Interviewer: The target is an SCP domain-containing protein from Bdelloidea: MDCSKLKGMLNIDLDSSNFHEFPYLNKYLERPMQSFTPAQKKFQREMLDAHNNNRSHHCTKSLQLDDRLSRSAQDYAQRLANLNKMVHSGTKGLGENLYMMSSSDKIANVNGSKVTGAWYDEIKEYNYTQPSFSMKTGHFTQVVWKDSQRLGVGFAFSNGGRSLFIVAQYEPPGNVLGAFDKNVLPQKC

The starting design is a 63-residue minibinder: MSEDEEEVTLYYEDLPEYKDIDPVDLANLLLKEAEKLAKERGYNGAKIEMLDHYIKAIIYNKK

Predicted structure:
């Protein structure tokens, strides 16, 4: 009878995204979390290290890689690749950075340091005298957001390997209105 | 050893006539133009990077 309540909740939750909000439900449904491939682990490390190098220059504590969040980001990257779309997931409680590349040739390597650099370079447009959100700087501000603690990342290919979609997710989310001055510190370390 | 690379950044606010085109479809159209430009300028590679509200077109020589 109580197992029927759990099944009813899953039927009401027709959206597979809710499945990721309840990781202990994977155990009850006999759906173990998949392990990451060596390429995925390498990418996770590259993204984490590049984020934390940049954050250290902003006097900001290192992010911690989170496997649950990386599974979420990986699943969403695959969804973007399948849809061939660049749209935010809208997942409540998460910050999110997206990146897409399309190339004349198959993309041989995924480089998390370069992707993080593309987001971070928006610093050149950020106005520290008027700290606020801007669409030209929102990736940079999320990378260095002081209150963000956890990072999850994923990537997926489409178009025969010529297109690449990258998702980074952050918890707690960055880019909170009214909080930029305390969360986007200057490069003083 | 060559660092021969040319980059053009396009912001969507500078491309209002393309606001109704799907961003990924626009990136792939721009890739075709970048491939033509790469050939004309003696490069052999092209790529498009897209970050939400802007696109970079890059022509380069493969290493």
């Amino acid at each position: 009878m109580d197992c029927s309540k759990l099944k009813g909740m899953l039927n009401i939750d027709l959206d597979s995204s809710n499945f990721h909000e309840f990781p202990y439900l994977n155990k009850y449904l006999e759906r173990p979390m998949q392990s990451f491939t060596p390429a995925q682990k390498k990418f996770q490390r590259e993204m984490l290290d590049a984020h934390n190098n940049n954050r250290s220059h902003h006097c900001t504590k290192s992010l911690q890689l989170d496997d649950r969040l990386s599974r979420s980001a990986q699943d969403y990257a695959q969804r973007l690749a399948n849809l061939n779309k660049m749209v935010h997931s809208g997942t409540k409680g998460l910050g999110e950075n997206l990146y897409m590349m399309s190339s004349s040739d198959k993309i041989a390597n995924v480089n998390g340091s370069k992707v993080t650099g593309a987001w971070y370079d928006e610093i050149k447009e950020y106005n520290y005298t008027q700290p606020s959100f801007s669409m030209k700087t929102g990736h940079f501000t999320q990378v260095v957001w002081k209150d963000s603690q956890r990072l999850g990342v994923g990537f997926a290919f489409s178009n025969g390997g010529r297109s690449l979609f990258i998702v980074a997710q952050y918890e707690p989310p960055g880019n909170v209105l009214g909080a930029f001055d305390k969360n986007v510190l200057p490069q003083k370390c | 050893m060559s660092e021969d690379e040319e980059e053009v950044t396009l912001y969507y606010e500078d491309l209002p006539e393309y606001k109704d085109i799907d961003p990924v479809d626009l990136a792939n159209l721009l890739l075709k133009e970048a491939e033509k430009l790469a050939k004309e300028r003696g490069y052999n590679g092209a790529k498009i990077e897209m970050l939400d509200h802007y696109i970079k077109a890059i022509i380069y020589n493969k290493k």

How does it sit?

Designer: The structures and binding changes we discuss all come from computation, not measurement. The binder's second strand pairs with a target strand, with backbone hydrogen bonds from Ala46, Ile48 and Met50 to target Ser104, Ser102 and Met100. The binder's helix lies alongside, its Val24 against target Met86 and Phe165. In the loop after the paired strand, binder Asp52 hydrogen-bonds to target His88 and His139. This design is our first reference, and any variant that improves on the reference replaces it.

Interviewer: Tell me if E35K compromises binding.

Designer: Yes, predicted binding is compromised. Binder Glu35, on the helix, rests against target Ser104, and lysine does too. Some packing on target Lys85 and Ala118 disappears elsewhere. The charge reversal may be unwelcome, but the local contact doesn't show why.

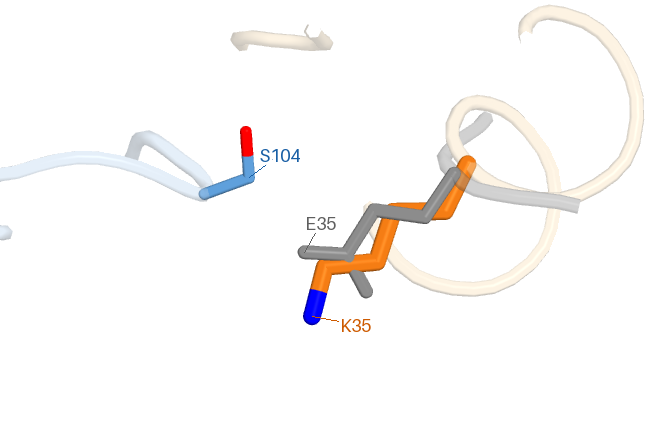
E35K beside target Ser104, with the old side chain gray, the new one orange and target residues blue. In every panel, a dashed line is a polar contact in that particular model; the text counts only contacts that most of the models share.

Interviewer: If K47H+D52Y were made, would binding suffer?

Designer: Yes, severely, according to the prediction. In the reference, strand residue Lys47 lies on target Met101 and Ser103, and Asp52 engages the target histidines. The variant has no reliable placement, so its contacts can't be read. A bulky tyrosine could disrupt the histidine site, but either edit may be responsible.

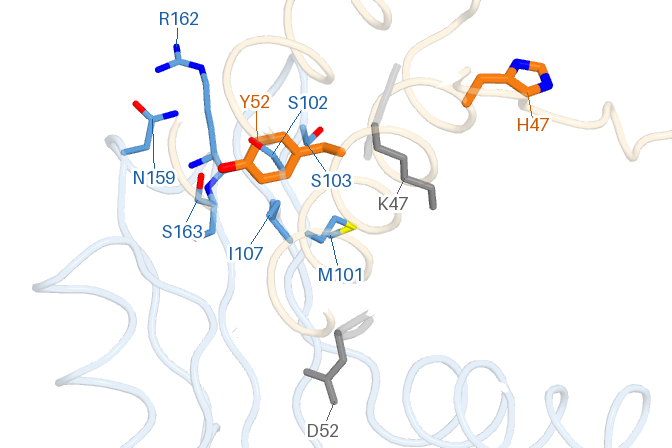
K47H+D52Y overlaid on the reference pose, with target Met101, Ser102 and Ser103 among the residues drawn.

Interviewer: If E35D+E49I were the only difference from the reference, would binding remain the same?

Designer: No, it is predicted to increase, and this becomes the reference. The shorter Asp35 stays against target Ser104 and adds a hydrogen bond to it. On the strand, Ile49 gives up glutamate's hydrogen bond to target Tyr99 but covers both Tyr99 and Met101. A hydrocarbon side chain plausibly suits that ring and methionine better than a charge does, though the edits' shares can't be separated.

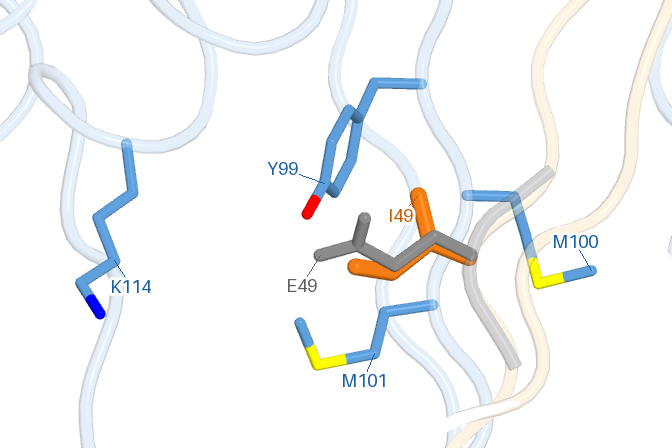
E49I with target Tyr99, Met100, Met101 and Lys114.

Interviewer: Tell me if Y11L+D52V compromises binding.

Designer: Yes, the predicted loss is large, and no dependable pose emerges. Binder Tyr11, in a loop, normally leans on target Lys136. Valine at 52 cannot make aspartate's side-chain hydrogen bonds to the histidines. Suspicion of that position grows, but again it changes in company.

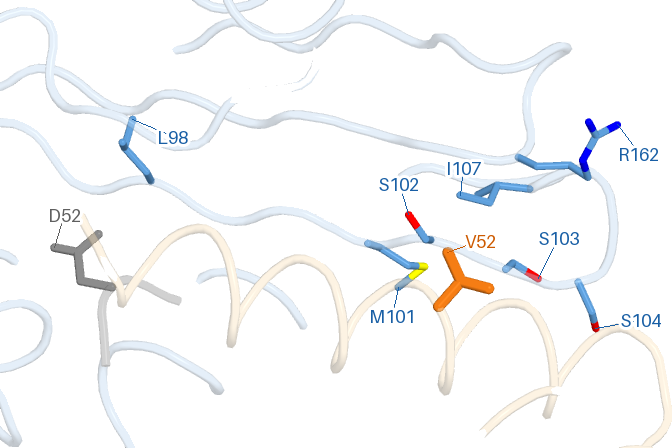
D52V overlaid on the reference pose, with target Leu98, Met101 and Ser102 among the residues drawn.

Interviewer: If I49W were made, would binding suffer?

Designer: Yes, modelled binding would suffer. Tryptophan reaches the same target Tyr99 and Met101 as isoleucine, but binder Lys47 comes off Met101 and Asp35 loses its hydrogen bond to target Ser104. I infer that the large ring unsettles its neighbours without finding new partners.

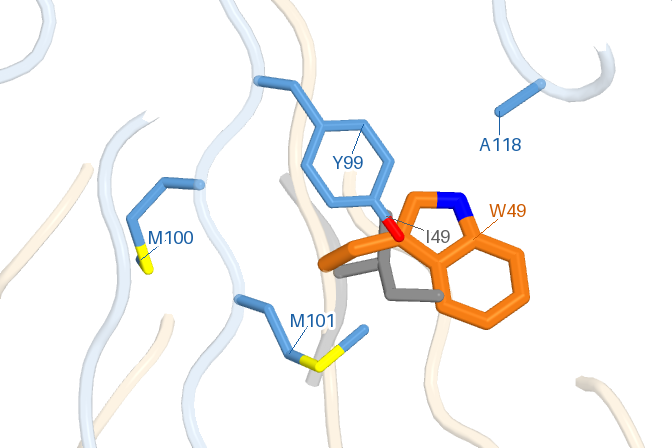
I49W with target Tyr99, Met100, Met101 and Ala118.

Interviewer: With D22E+L51S as the only difference, would binding remain the same?

Designer: No, it is expected to decrease. Glu22, in the loop before the helix, preserves aspartate's salt bridge to target Lys85. Strand residue Leu51 nestles against target Tyr99, Trp119 and His139, whereas serine only grazes Met86, Leu98 and His139. Serine looks too small and polar for that aromatic patch. Binder Asp35 also leaves target Ser104.

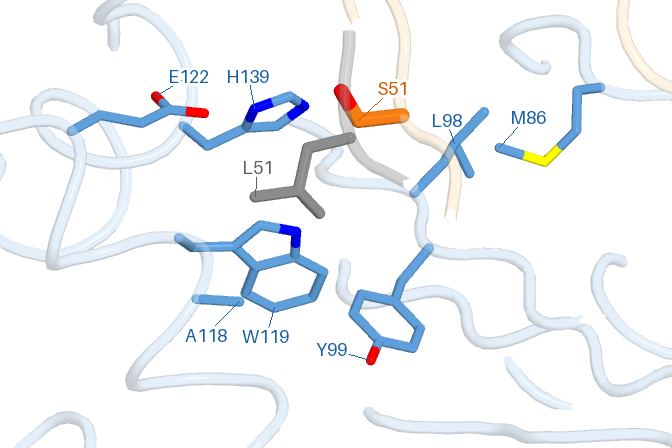
L51S with target residues including Tyr99, Trp119 and His139.

Interviewer: Tell me if L31M+D35E compromises binding.

Designer: Yes, the prediction is for weaker binding. Both edits are on the helix. Met31 covers target Ser102 and Ser103 as leucine does, while Glu35 touches Ser104 without aspartate's hydrogen bond. Binder Asn28 also loses its bond to target Ser102. Longer side chains may fit this serine stretch less neatly, though neither edit is isolated.

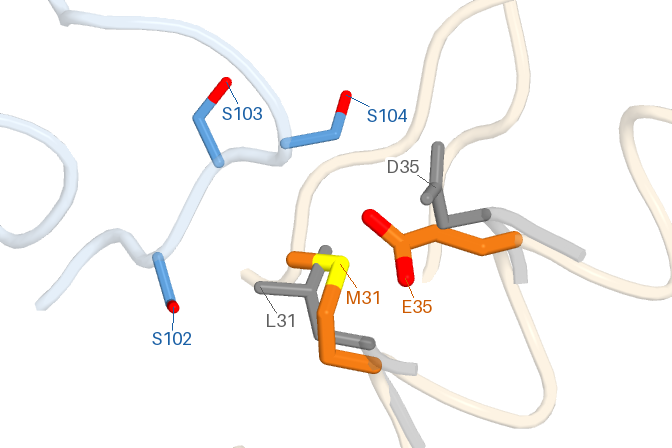
L31M+D35E with target Ser102, Ser103 and Ser104.

Interviewer: If D22E were made alone, would binding suffer?

Designer: No, predicted binding would hold about steady, so the reference stays. This time glutamate only brushes target Lys85 and the salt bridge is gone, as are binder Asp35's contacts with target Ser104. Neither interaction seems indispensable. This also points to L51S as the likelier cause of the loss in D22E+L51S.

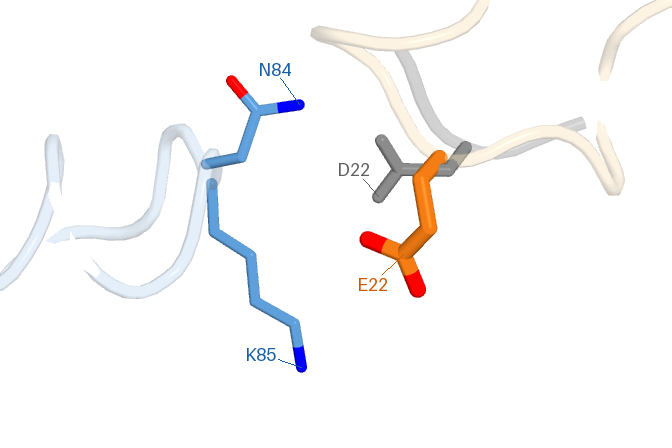
D22E with target Asn84 and Lys85.

Interviewer: If I48F were the only difference, would binding remain the same?

Designer: No, it is predicted to fall sharply, with no trustworthy pose. Binder Ile48 sits in the paired strand and bonds to target Ser102 through its backbone. Phenylalanine has the same backbone, so I suspect its ring disturbs the binder's own packing or the strand's approach. The contacts can't settle that.

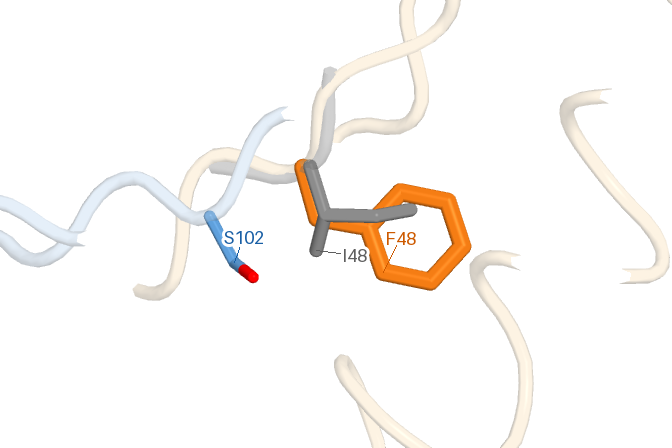
I48F beside target Ser102.

Interviewer: Tell me if Y60Q+K62R compromises binding.

Designer: No, modelled binding is essentially intact, and we keep the reference. Tyr60, on the binder's third strand, hydrogen-bonds to target Ser103, which glutamine hardly reaches. Lys62, near the binder's end, forms a salt bridge with target Asp105, while arginine finds no lasting partner. These polar contacts appear to add little.

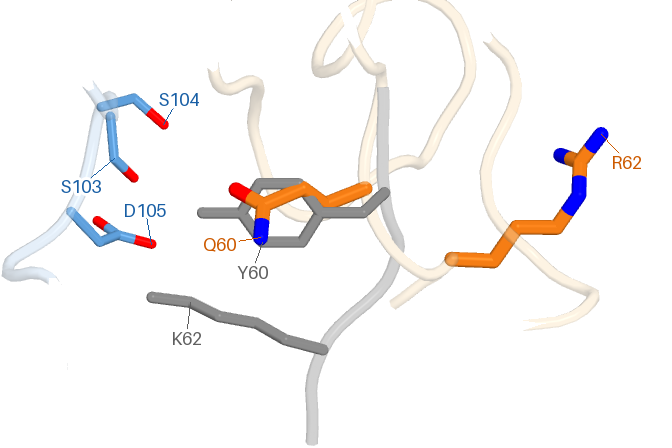
Y60Q+K62R with target Ser103, Ser104 and Asp105.

Interviewer: If V24D+M50L were made, would binding suffer?

Designer: Yes, heavily, in the prediction. Binder Val24 fits against target Asn84, Lys85, Met86 and Met100, and aspartate retains only Asn84. Leu50 keeps the backbone bond and packing with target Met100 but loses methionine's contact with Met86. Binder Asn28 and Asp35 lose their hydrogen bonds too. A charge is probably ill suited to this greasy patch, and together the edits pull away from target Met86.

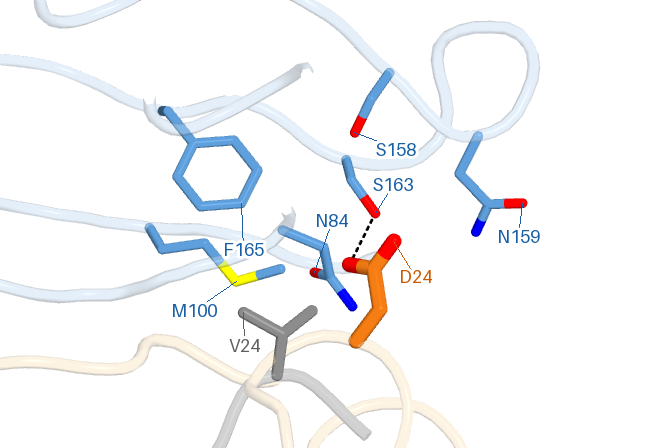
V24D, with the earlier binder overlaid on the variant's pose, near target Asn84, Met100 and Phe165.

Interviewer: With D35E+L51Q as the only difference, would binding remain the same?

Designer: No, a large decrease is predicted. Glu35 again lacks the hydrogen bond to target Ser104. Gln51 still touches target Tyr99 and His139, but trades leucine's packing on Trp119 for a hydrogen bond. As with serine, a polar group seems a poor substitute among these rings, although D35E may contribute.

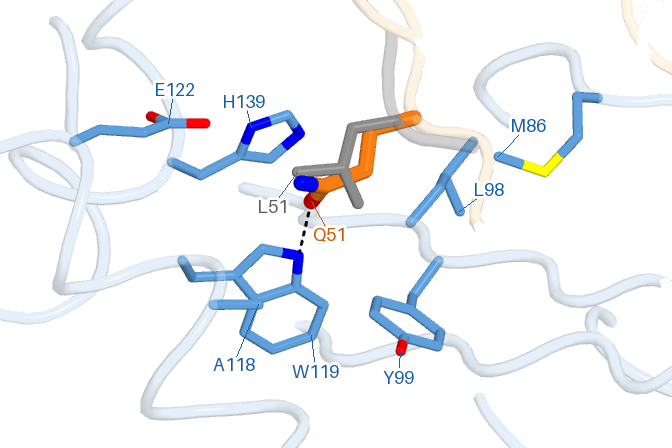
L51Q with target residues including Tyr99, Trp119 and His139.

Interviewer: Tell me if D22Y+I48H compromises binding.

Designer: Yes, predicted binding is badly compromised, and the pose is too uncertain to interpret. The edits remove the acid facing target Lys85 and put another ring in the strand opposite target Ser102. Given I48F, I suspect the histidine, but tyrosine isn't cleared.

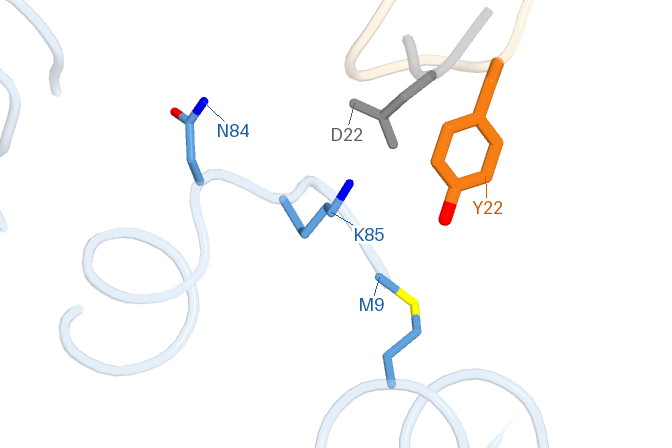
D22Y overlaid on the reference pose, with target Met9, Asn84 and Lys85.

Interviewer: If D22W were made, would binding suffer?

Designer: Yes, it is expected to suffer. Tryptophan lies against target Lys85 but cannot form the salt bridge. Farther off, binder Leu51 loses target Trp119 and Asp35 loses Ser104. Since D22E drops that bridge harmlessly, bulk that shifts the binder is the likelier explanation.

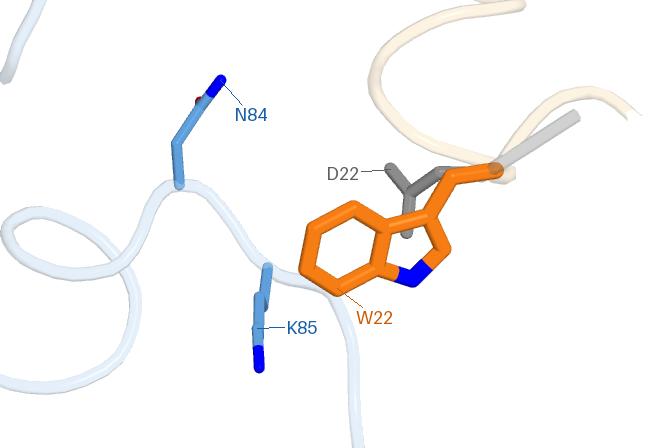
D22W with target Asn84 and Lys85.

Interviewer: If K62H were the only difference, would binding remain the same?

Designer: Yes, about the same in the prediction, so the reference is unchanged. Histidine makes no persistent target contact, giving up lysine's salt bridge to target Asp105. That agrees with the arginine variant: an ion pair at the binder's tail, probably well exposed to water, seems worth little.

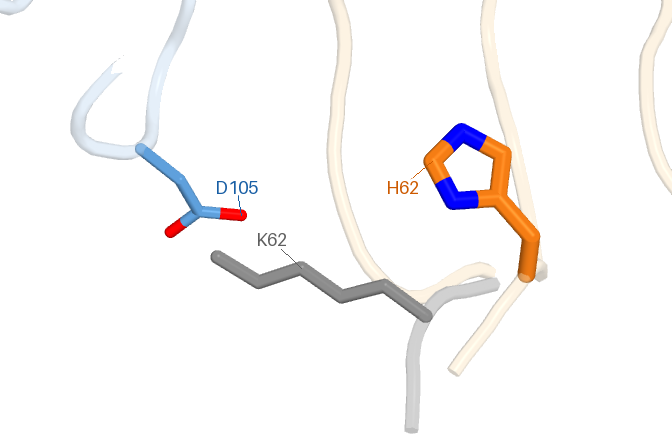
K62H beside target Asp105.

Interviewer: Tell me if Y60F compromises binding.

Designer: It doesn't; it strengthens predicted binding and becomes the reference. Removing the hydroxyl ends the hydrogen bond to target Ser103, and phenylalanine has no stable target contact. Elsewhere, binder Asp52 gains packing on target Leu98, and binder Lys56 on target Ala118. Glutamine here, alongside K62R, brings no such improvement, so keeping the ring without its hydroxyl may help the binder settle. The local contacts don't explain the gain.

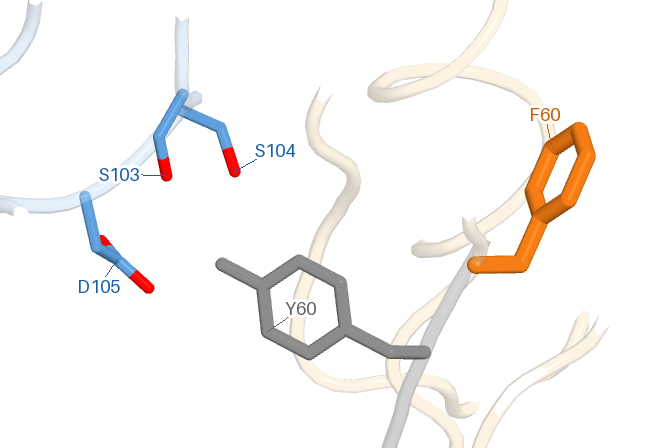
Y60F with target Ser103, Ser104 and Asp105.

Interviewer: If N28D+L51Q were made, would binding suffer?

Designer: Yes, greatly, by the prediction, and no convincing pose remains. Asn28, on the helix, hydrogen-bonds to target Ser102, and aspartate replaces its amide with a charge. Glutamine again takes leucine's place in the aromatic patch. Both variants containing L51Q fare very poorly, which implicates it without excusing N28D.

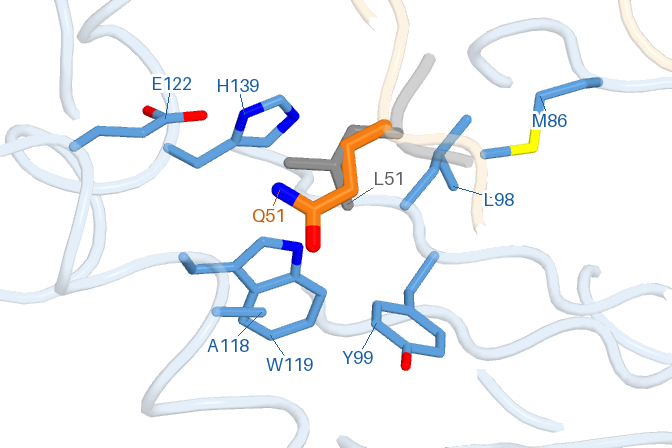
L51Q with target residues including Leu98, Tyr99, Trp119 and His139.

Interviewer: With D22N+I49L as the only difference, would binding remain the same?

Designer: No, it is predicted to increase, making this the reference. Asn22 exchanges the salt bridge with target Lys85 for a hydrogen bond to the backbone of target Asn84, and binder Asp25 now bonds to Asn84 too. Leu49 keeps target Tyr99 but lets go of Met101. Binder Glu3 gains a salt bridge with target Lys114, while Glu13 loses its bridge to target Lys136. The small neutral amide may seat the start of the helix better, but the credit belongs to the pair.

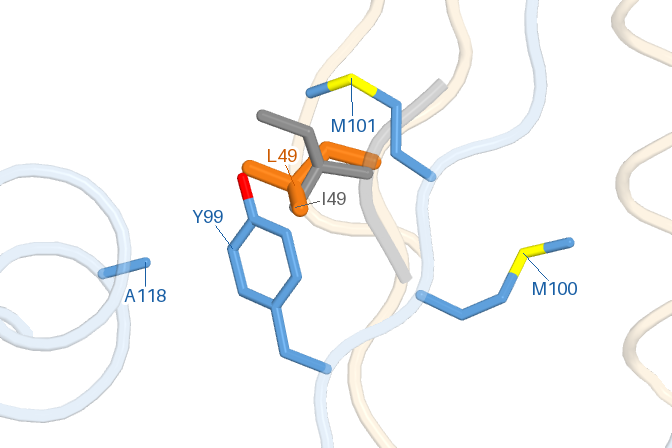
I49L with target Tyr99, Met100, Met101 and Ala118.

Interviewer: Which design is best overall?

Designer: This reference, which carries D22N+E35D+E49L+Y60F relative to the start. It is predicted to bind far better than the starting design, and its interface is modelled with confidence.

Its sequence is: MSEDEEEVTLYYEDLPEYKDINPVDLANLLLKEADKLAKERGYNGAKILMLDHYIKAIIFNKK

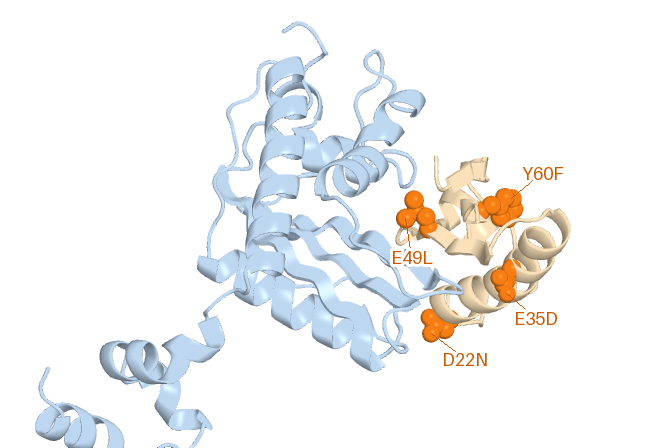
The whole final complex, with the target pale blue, the binder pale orange and side chains that differ from the start as orange spheres.

Interviewer: What does this target want from a binder?

Designer: The predictions favor a strand whose backbone pairs with target Met100, Ser102 and Ser104, supported by nonpolar side chains of moderate size. On the binder, that means isoleucine at 48, leucine or isoleucine at 49 over target Tyr99, and leucine at 51 against target Tyr99, Trp119 and His139. Binder Val24 and Met50 cover the patch around target Met86 and Met100.

They also favor short polar side chains around that core: binder Asn22 by target Asn84, Asn28 by Ser102, Asp35 by Ser104 and Asp52 by the histidines. Much of this evidence comes from paired edits, so individual roles are less certain. Phenylalanine beats tyrosine at binder position 60, and the salt bridges from 22 and 62 appear dispensable.

The predictions argue against rings at binder position 48, tryptophan at 22 or 49 and lysine at 35, and probably against polar residues at 51, a charge at 24 and replacing Asp52.